Side-chain swaps in a minibinder against a bacterial antibiotic biosynthesis monooxygenase

The target was a bacterial antibiotic biosynthesis monooxygenase.

Target sequence: MIYGVVSVRVKAGKLREFLELFKSNAITVRQEKGCIQYIPVVDIDVSLPIQALDKNVVTILETWESLAALRDHFATPHMAAYFKKEKDLIEGVSLKMLQEA

Starting minibinder sequence: SEEELREILEYAEENGASDEVLAALEHLAERAEEFEGLDSGEMVLEAVRIIIEYAKENGLDDKTVLQAFGYVRFVVFYRDQ

In silico complex, binder last:
Amino acid sequence: MIYGVVSVRVKAGKLREFLELFKSNAITVRQEKGCIQYIPVVDIDVSLPIQALDKNVVTILETWESLAALRDHFATPHMAAYFKKEKDLIEGVSLKMLQEA
Amino acid sequence: SEEELREILEYAEENGASDEVLAALEHLAERAEEFEGLDSGEMVLEAVRIIIEYAKENGLDDKTVLQAFGYVRFVVFYRDQ
Repeated sequence: MIYGVVSVRVKAGKLREFLELFKSNAITVRQEKGCIQYIPVVDIDVSLPIQALDKNVVTILETWESLAALRDHFATPHMAAYFKKEKDLIEGVSLKMLQEA
Repeated sequence: SEEELREILEYAEENGASDEVLAALEHLAERAEEFEGLDSGEMVLEAVRIIIEYAKENGLDDKTVLQAFGYVRFVVFYRDQ
């Protein structure tokens, strides 16, 4: 199992457009072999003392069966099309690729 | 474009990419003619296909392939943001 946590900083005023683009592509991504989870999530303010919040960051939770599945994911035409459209909506991205400890 | 392919290689060298990753990216730059006229999405897709082909021929593991993909996508889509 390979886990991904992707933090996407979205341009001011582009959040709804980004989520529409992401969710449309995610339907196709979830049909990919070895895709277990692919979901955009946003902060929920529950007022915990150490809770960090960022209105303009969308967090992507990903789970893949293997590195091979993740490799194949990045080789799909729909991801190439997605990245081309995404670049005009975001200010930055950071990625953690993780495995169970 | 050929300029972007060279930028990808330069970026990878500056960031300490392994010799195997650099060899795969050099292979892309050697095939720059195949990228003529492609937009950014088409360029990335073609680059990814070439890297997979190179990896099969040279026995690169998936981690190395993903690292090469990362440099391509960062320079093409994210570096100028």

All structures and effects described here were predicted by computation and judged at the binding interface, and none was measured.

The first variant carried p.Arg79Leu, and its predicted binding was diminished relative to the reference, meaning the best design so far, which here was the starting binder. Position 79 lay in a binder loop, where neither arginine nor leucine made lasting contact with the target. The contacts did not explain the loss, and Arg79 was kept.

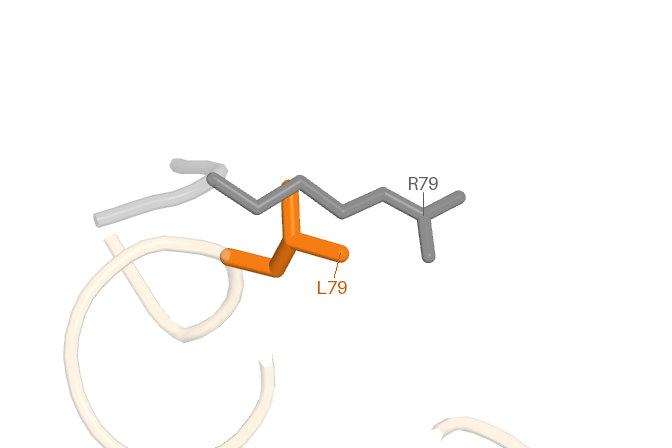
The p.Arg79Leu site, with no target residue near enough to draw; close-ups show the old side chain in gray, the new one in orange and target residues in blue. Each close-up shows one of several predicted models, with close polar atoms joined by dashes; the text goes by what most predictions agree on, which may be fewer bonds.

After p.Phe69Gln, the binder was predicted to hold the target more tightly than the reference did. Phe69, in the binder's fourth helix, had packed against target Arg71 and Phe74, whereas glutamine only grazed these residues and Ala75. The gains appeared in the third helix, where binder Leu45 now packed on target Ala75 and Thr76, and binder Arg49 formed a hydrogen bond to the backbone of Ala75. Removing the bulky ring may have let that helix settle against the target. This variant became the reference.

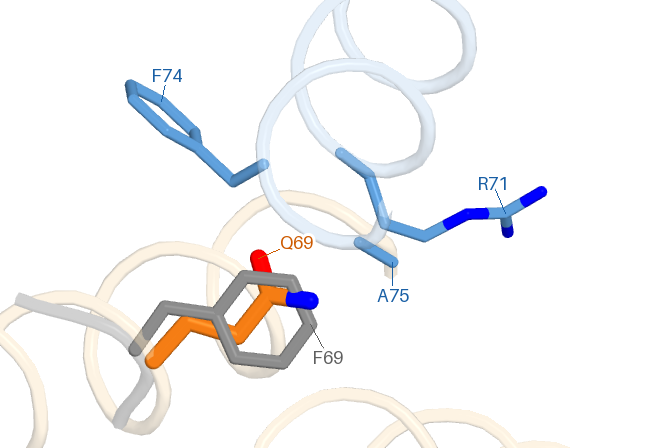
The p.Phe69Gln swap beside target Arg71, Phe74 and Ala75.

The affinity of the p.Met43Ile variant was estimated to be lower than that of the reference. Neither side chain at this third-helix position touched the target steadily. Binder Gln69 gained a hydrogen bond to the backbone of target Arg71, but binder Leu45 and Arg49 lost their contacts with target Ala75, and binder Gln81 lost its bond to the backbone of target Lys87. A branched residue may have altered the binder's own packing and shifted the interface indirectly. Met43 was retained.

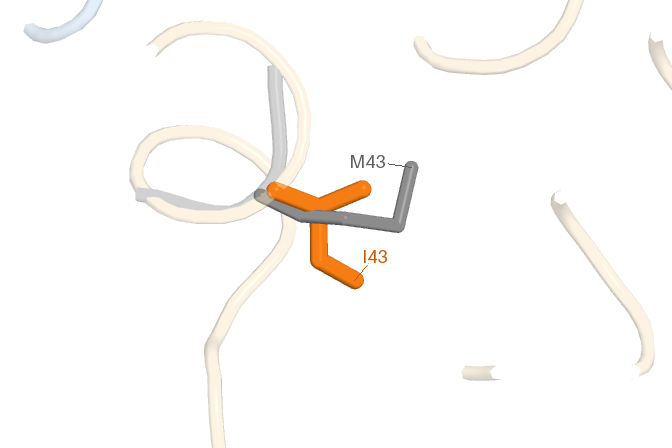
The p.Met43Ile site, with no target residue close enough to be shown.

With p.Gln69Glu, modelled binding was greatly diminished. Glutamate still brushed target Arg71 and Phe74, but no longer Ala75, and the contacts that binder Leu45 and Arg49 had gained alongside Gln69 disappeared. The two side chains are almost the same size, so shedding the bulk of phenylalanine was apparently not sufficient. A carboxylate is costly to shield from water and cannot donate a hydrogen bond, which may explain why the neutral amide did better even beside an arginine. Gln69 stayed.

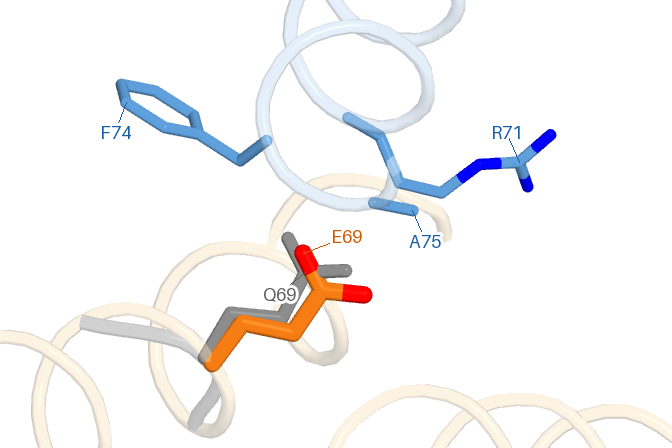
The p.Gln69Glu swap with target Arg71, Phe74 and Ala75.

After p.Asp62Ser, the binder was expected to grip the target far more loosely than the reference did. Asp62, in the fourth helix, had packed on target Leu67 and Ala68 and formed a salt bridge with Arg71. Serine kept the Leu67 contact and hydrogen-bonded to Arg71, but gave up the charge pairing and the Ala68 contact. Binder Leu45 and Arg49 also let go of the target's Ala75–Thr76 segment. A neutral hydroxyl seemed a poor substitute for a charged partner to the arginine, and Asp62 was kept.

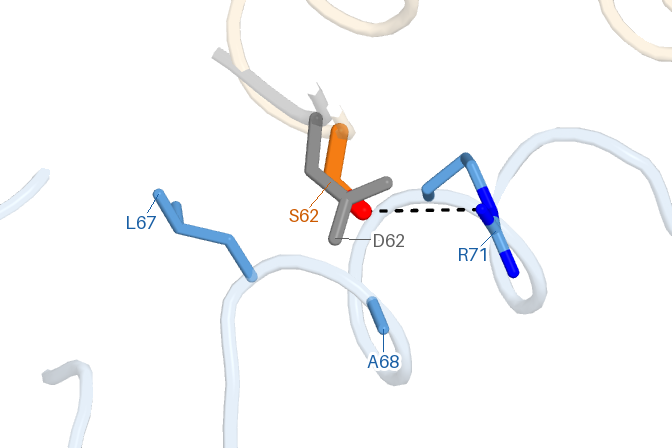
The p.Asp62Ser swap next to target Leu67, Ala68 and Arg71.

The p.Ile52Gln variant had an estimated affinity far below that of the reference. Ile52, in the third helix, had packed on target Arg71, while glutamine made only glancing contact with Arg71, Asp72 and Ala75. Binder Leu45 lost target Thr76, and the hydrogen bond from binder Arg49 was broken. Arginine has a hydrocarbon stem as well as a charged tip, and a nonpolar neighbour probably suited that stem better than an amide did. The swap was discarded.

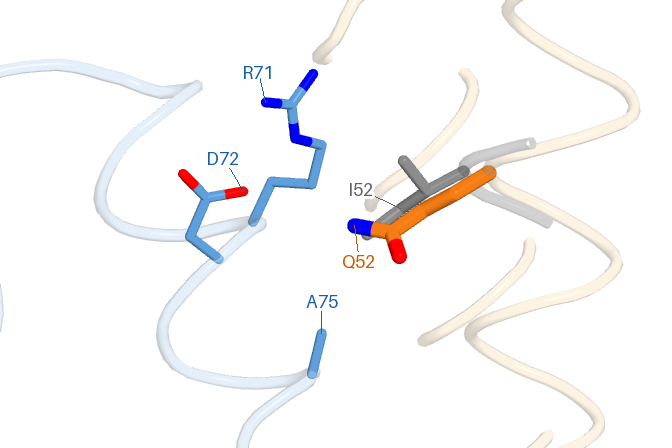
The p.Ile52Gln swap near target Arg71, Asp72 and Ala75.

In the p.Arg49Ala variant, predicted binding was reduced. Alanine could not replace the hydrogen bond from this third-helix arginine to the backbone of target Ala75, and it made no steady contact of its own. Binder Leu45, one turn away, also lost its packing on target Ala75 and Thr76. The long hydrogen-bond donor may have helped hold this part of the helix in place, and Arg49 remained.

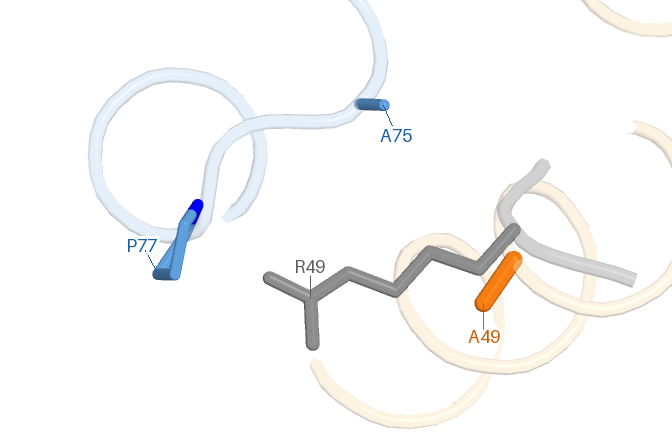
The p.Arg49Ala swap with target Ala75 and Pro77.

After p.Val76Ile, the modelled binder held the target about as tightly as the reference did. Both side chains, in the fourth helix, made only marginal contact with target Lys87. The extra carbon found no new surface to cover, consistent with a position at the rim of the interface. Val76 was left in place.

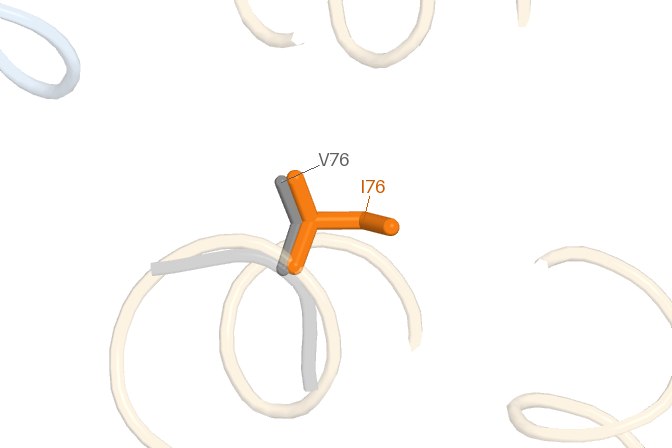
The p.Val76Ile site, where no target residue lies close enough to be drawn.

The computed affinity of the p.Leu45Tyr variant was lower than that of the reference. Tyrosine packed on the same target residues as leucine had, namely Ala75, Thr76 and Pro77, but binder Arg49 lost its bond to the Ala75 backbone. The larger ring may have preserved local packing at the cost of displacing its neighbour. Leu45 was retained.

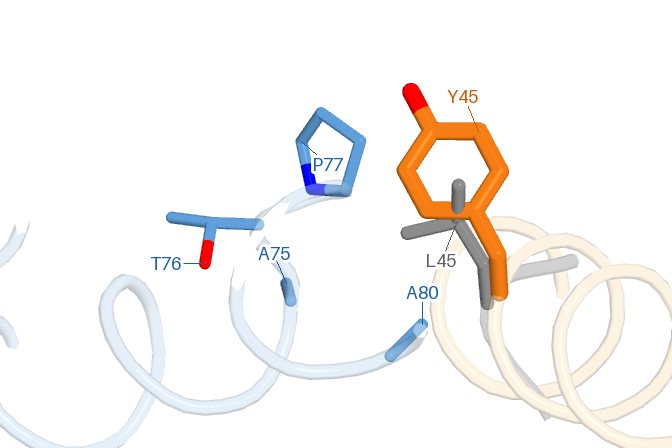
The p.Leu45Tyr swap against target Ala75, Thr76, Pro77 and Ala80.

With p.Arg73Ile, predicted binding was enhanced. The old and new side chains, in the fourth helix, both packed on target Phe74 and Phe83, and binder Gln69 gained a hydrogen bond to the backbone of target Arg71. The likeliest reading was that a compact hydrophobic residue suited the aromatic patch better than a long charged one, since it could cover the rings without burying a charge. This variant became the reference.

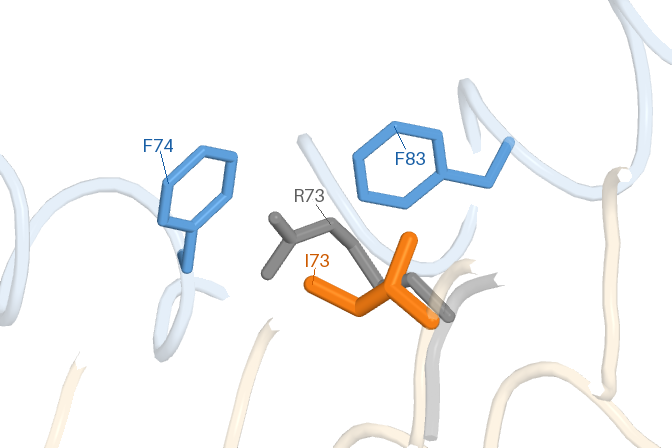
The p.Arg73Ile swap facing target Phe74 and Phe83.

After p.Ser40Asp, the binder was predicted to hold on about as firmly as the reference. Ser40, in the third helix, had lightly touched target Lys84, and aspartate lightly touched Lys87 instead. No salt bridge formed, so placing an acid near these lysines brought no evident benefit. Ser40 was kept.

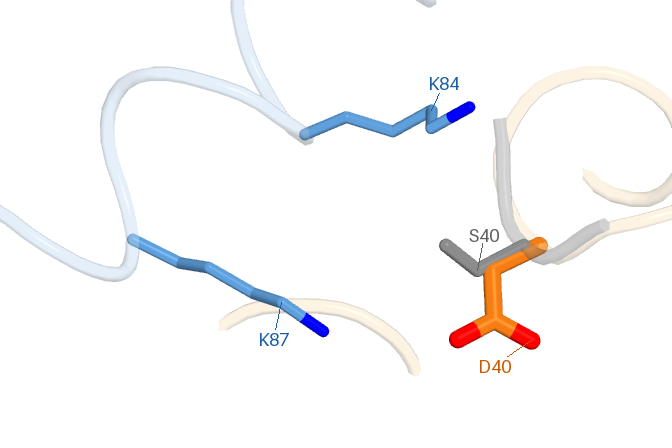
The p.Ser40Asp swap near target Lys84 and Lys87.

The affinity of the p.Leu45Val variant was estimated to be much lower than that of the reference. Valine packed on target Pro77 but no longer on Ala75 or Thr76, and the hydrogen bond from binder Arg49 was lost. Although still hydrophobic, valine was probably too short to span this surface, and its branching close to the backbone is less favourable in a helix. The swap was not carried forward.

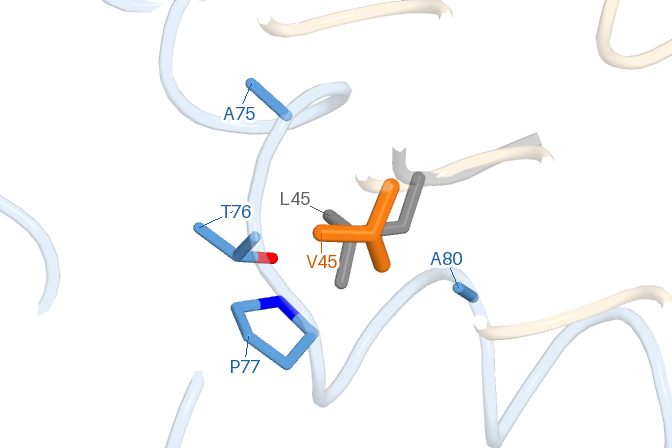
The p.Leu45Val swap with target Ala75, Thr76, Pro77 and Ala80.

A variant combining p.Leu45Glu, p.Arg49Tyr, p.Lys63Arg and p.Phe77Met showed greatly diminished binding in the prediction. Binder Glu45 packed on target Pro77 and Ala80, leaving Ala75 and Thr76, and binder Tyr49 made no steady contact in place of the arginine's hydrogen bond. In the fourth helix, Arg63 skimmed target Leu67 as lysine had, and Met77 kept target Phe83 but lost Lys84. The changes at 45 and 49 were plausible causes, given the earlier single swaps there, but the loss could not be assigned to any one residue. None of the swaps was kept.

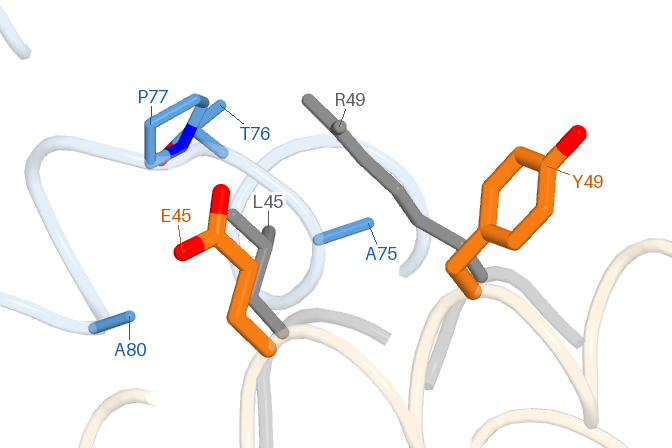
The p.Leu45Glu and p.Arg49Tyr swaps beside target Ala75, Thr76, Pro77 and Ala80.

After p.Gln81Leu, the binder was expected to hold the target more tightly than the reference did. Gln81, the binder's last residue, had hydrogen-bonded to the backbone of target Lys87. Leucine gave up that bond and packed on target Ile90, Glu91 and Gly92, where a loop runs into a strand. At a chain end, burying nonpolar surface may have been worth more than a hydrogen bond for which water could compete. This variant became the reference.

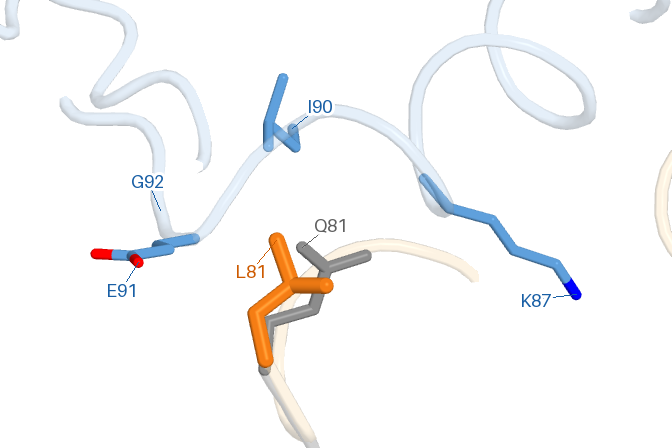
The p.Gln81Leu swap with target Lys87, Ile90, Glu91 and Gly92.

The variant carrying p.Ala29Leu, p.Leu38Met, p.Gly41Ala and p.Glu46Lys had an estimated affinity higher than that of the reference. Binder positions 29 in the second helix, 38 in a loop and 46 in the third helix had no steady target contact before or after. Gly41, in the third helix, had scarcely reached target Ala80 and Lys84, whereas alanine packed on both. Its methyl group may have filled a gap and steadied the helix, but it was not tested alone, and the other swaps could have acted through the binder's fold or charge. All four passed into the new reference.

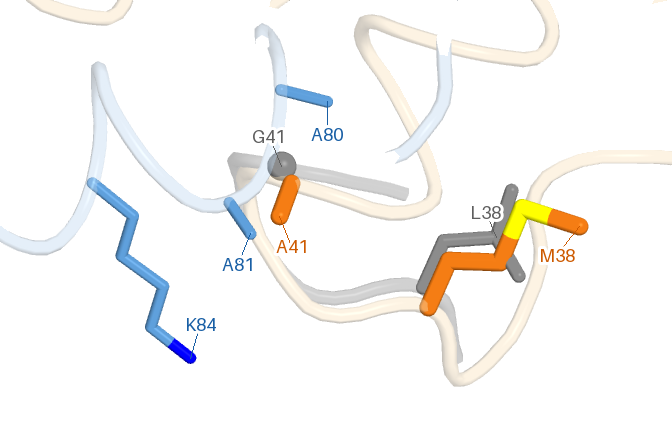
The p.Gly41Ala and p.Leu38Met swaps, shown with target Ala80, Ala81 and Lys84.

With p.Phe77Met alone, modelled binding was preserved. Phenylalanine had packed on target Phe83 and Lys84, and methionine kept only Phe83, while binder Arg49 gained packing on target Ala75. An aromatic ring therefore seemed dispensable here, which also made this swap an unlikely main cause of the loss in the earlier combination that included it. Phe77 stayed.

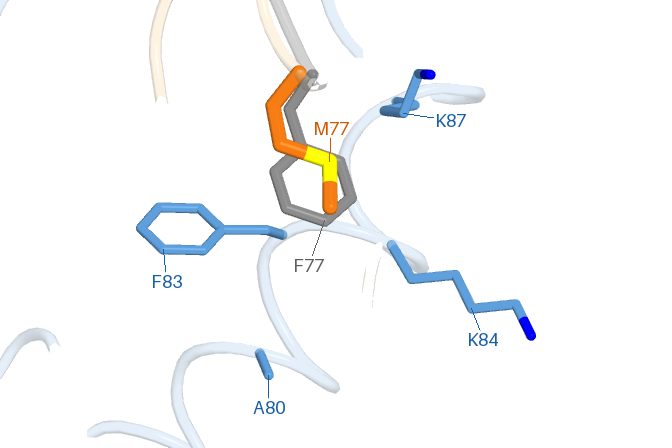
The p.Phe77Met swap among target Ala80, Phe83, Lys84 and Lys87.

After p.Leu45Met, the binder was predicted to hold the target more loosely than the reference did. Methionine packed on target Pro77 but lost Ala75 and Thr76. Length and hydrophobicity were apparently not enough, and leucine's forked end may have matched this surface better than a flexible, unbranched chain. Leu45 was retained.

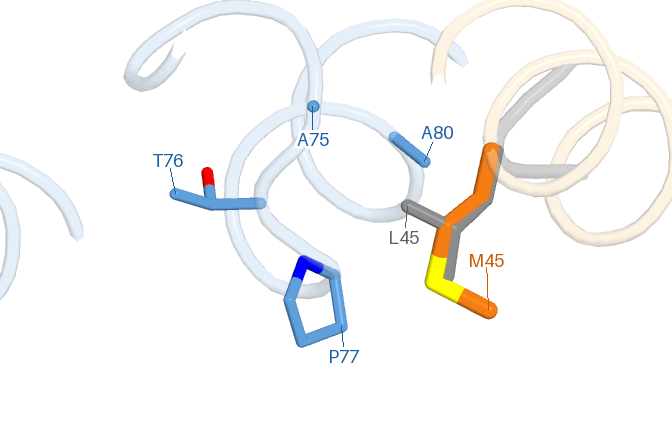
The p.Leu45Met swap next to target Ala75, Thr76, Pro77 and Ala80.

The best design overall carried p.Ala29Leu, p.Leu38Met, p.Gly41Ala, p.Glu46Lys, p.Phe69Gln, p.Arg73Ile and p.Gln81Leu. Its predicted binding was far better than that of the starting binder, and its interface was modelled with confidence.

Final minibinder sequence: SEEELREILEYAEENGASDEVLAALEHLLERAEEFEGMDSAEMVLKAVRIIIEYAKENGLDDKTVLQAQGYVIFVVFYRDL

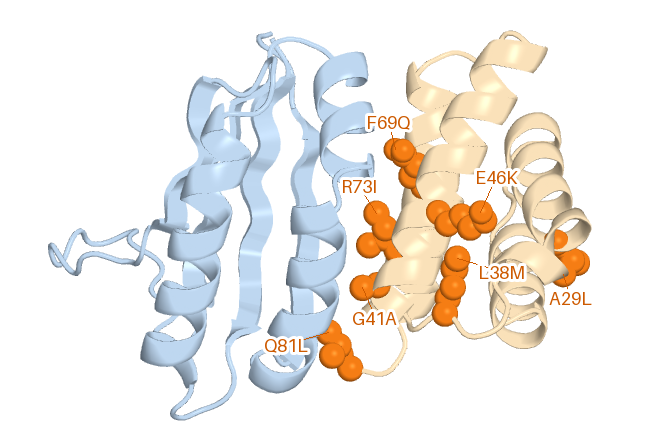
The whole final complex, with the target in pale blue, the binder in pale orange and the side chains that differ from the start as orange spheres.

Taken together, the predictions favoured a binder that laid its third and fourth helices across the target's largely helical surface from Leu67 to Lys87. Target Arg71 was best served by an acid at binder position 62, a nonpolar side chain at 52 and a neutral amide at 69 that could bond to its backbone. The target's Ala75–Pro77 stretch favoured leucine at binder position 45, with Arg49 bonding to the Ala75 backbone. Target Phe74 and Phe83 suited hydrophobic partners, with isoleucine at binder position 73 and either phenylalanine or methionine at 77. Binder Leu81 extended the packing to target Ile90 and Glu91, and binder Ala41 fitted against target Ala80 and Lys84, although its separate contribution was unknown.

Other binder contacts were present in the final model but never varied. Asp39 formed a salt bridge with target Lys84, Val48 packed on target Ala75, Val65 and Leu66 lay against the target helix around Arg71, and Tyr78 hydrogen-bonded to target Glu86 while packing on nearby hydrophobic residues.

The predictions disfavoured an acid or an aromatic ring at binder position 69, serine at 62, glutamine at 52, alanine at 49, and every replacement tried for Leu45. Swaps at the rim positions 40 and 76 made little difference, while those at 43 and 79 lowered predicted binding without any steady target contact, so distance from the interface did not make a position safe to change.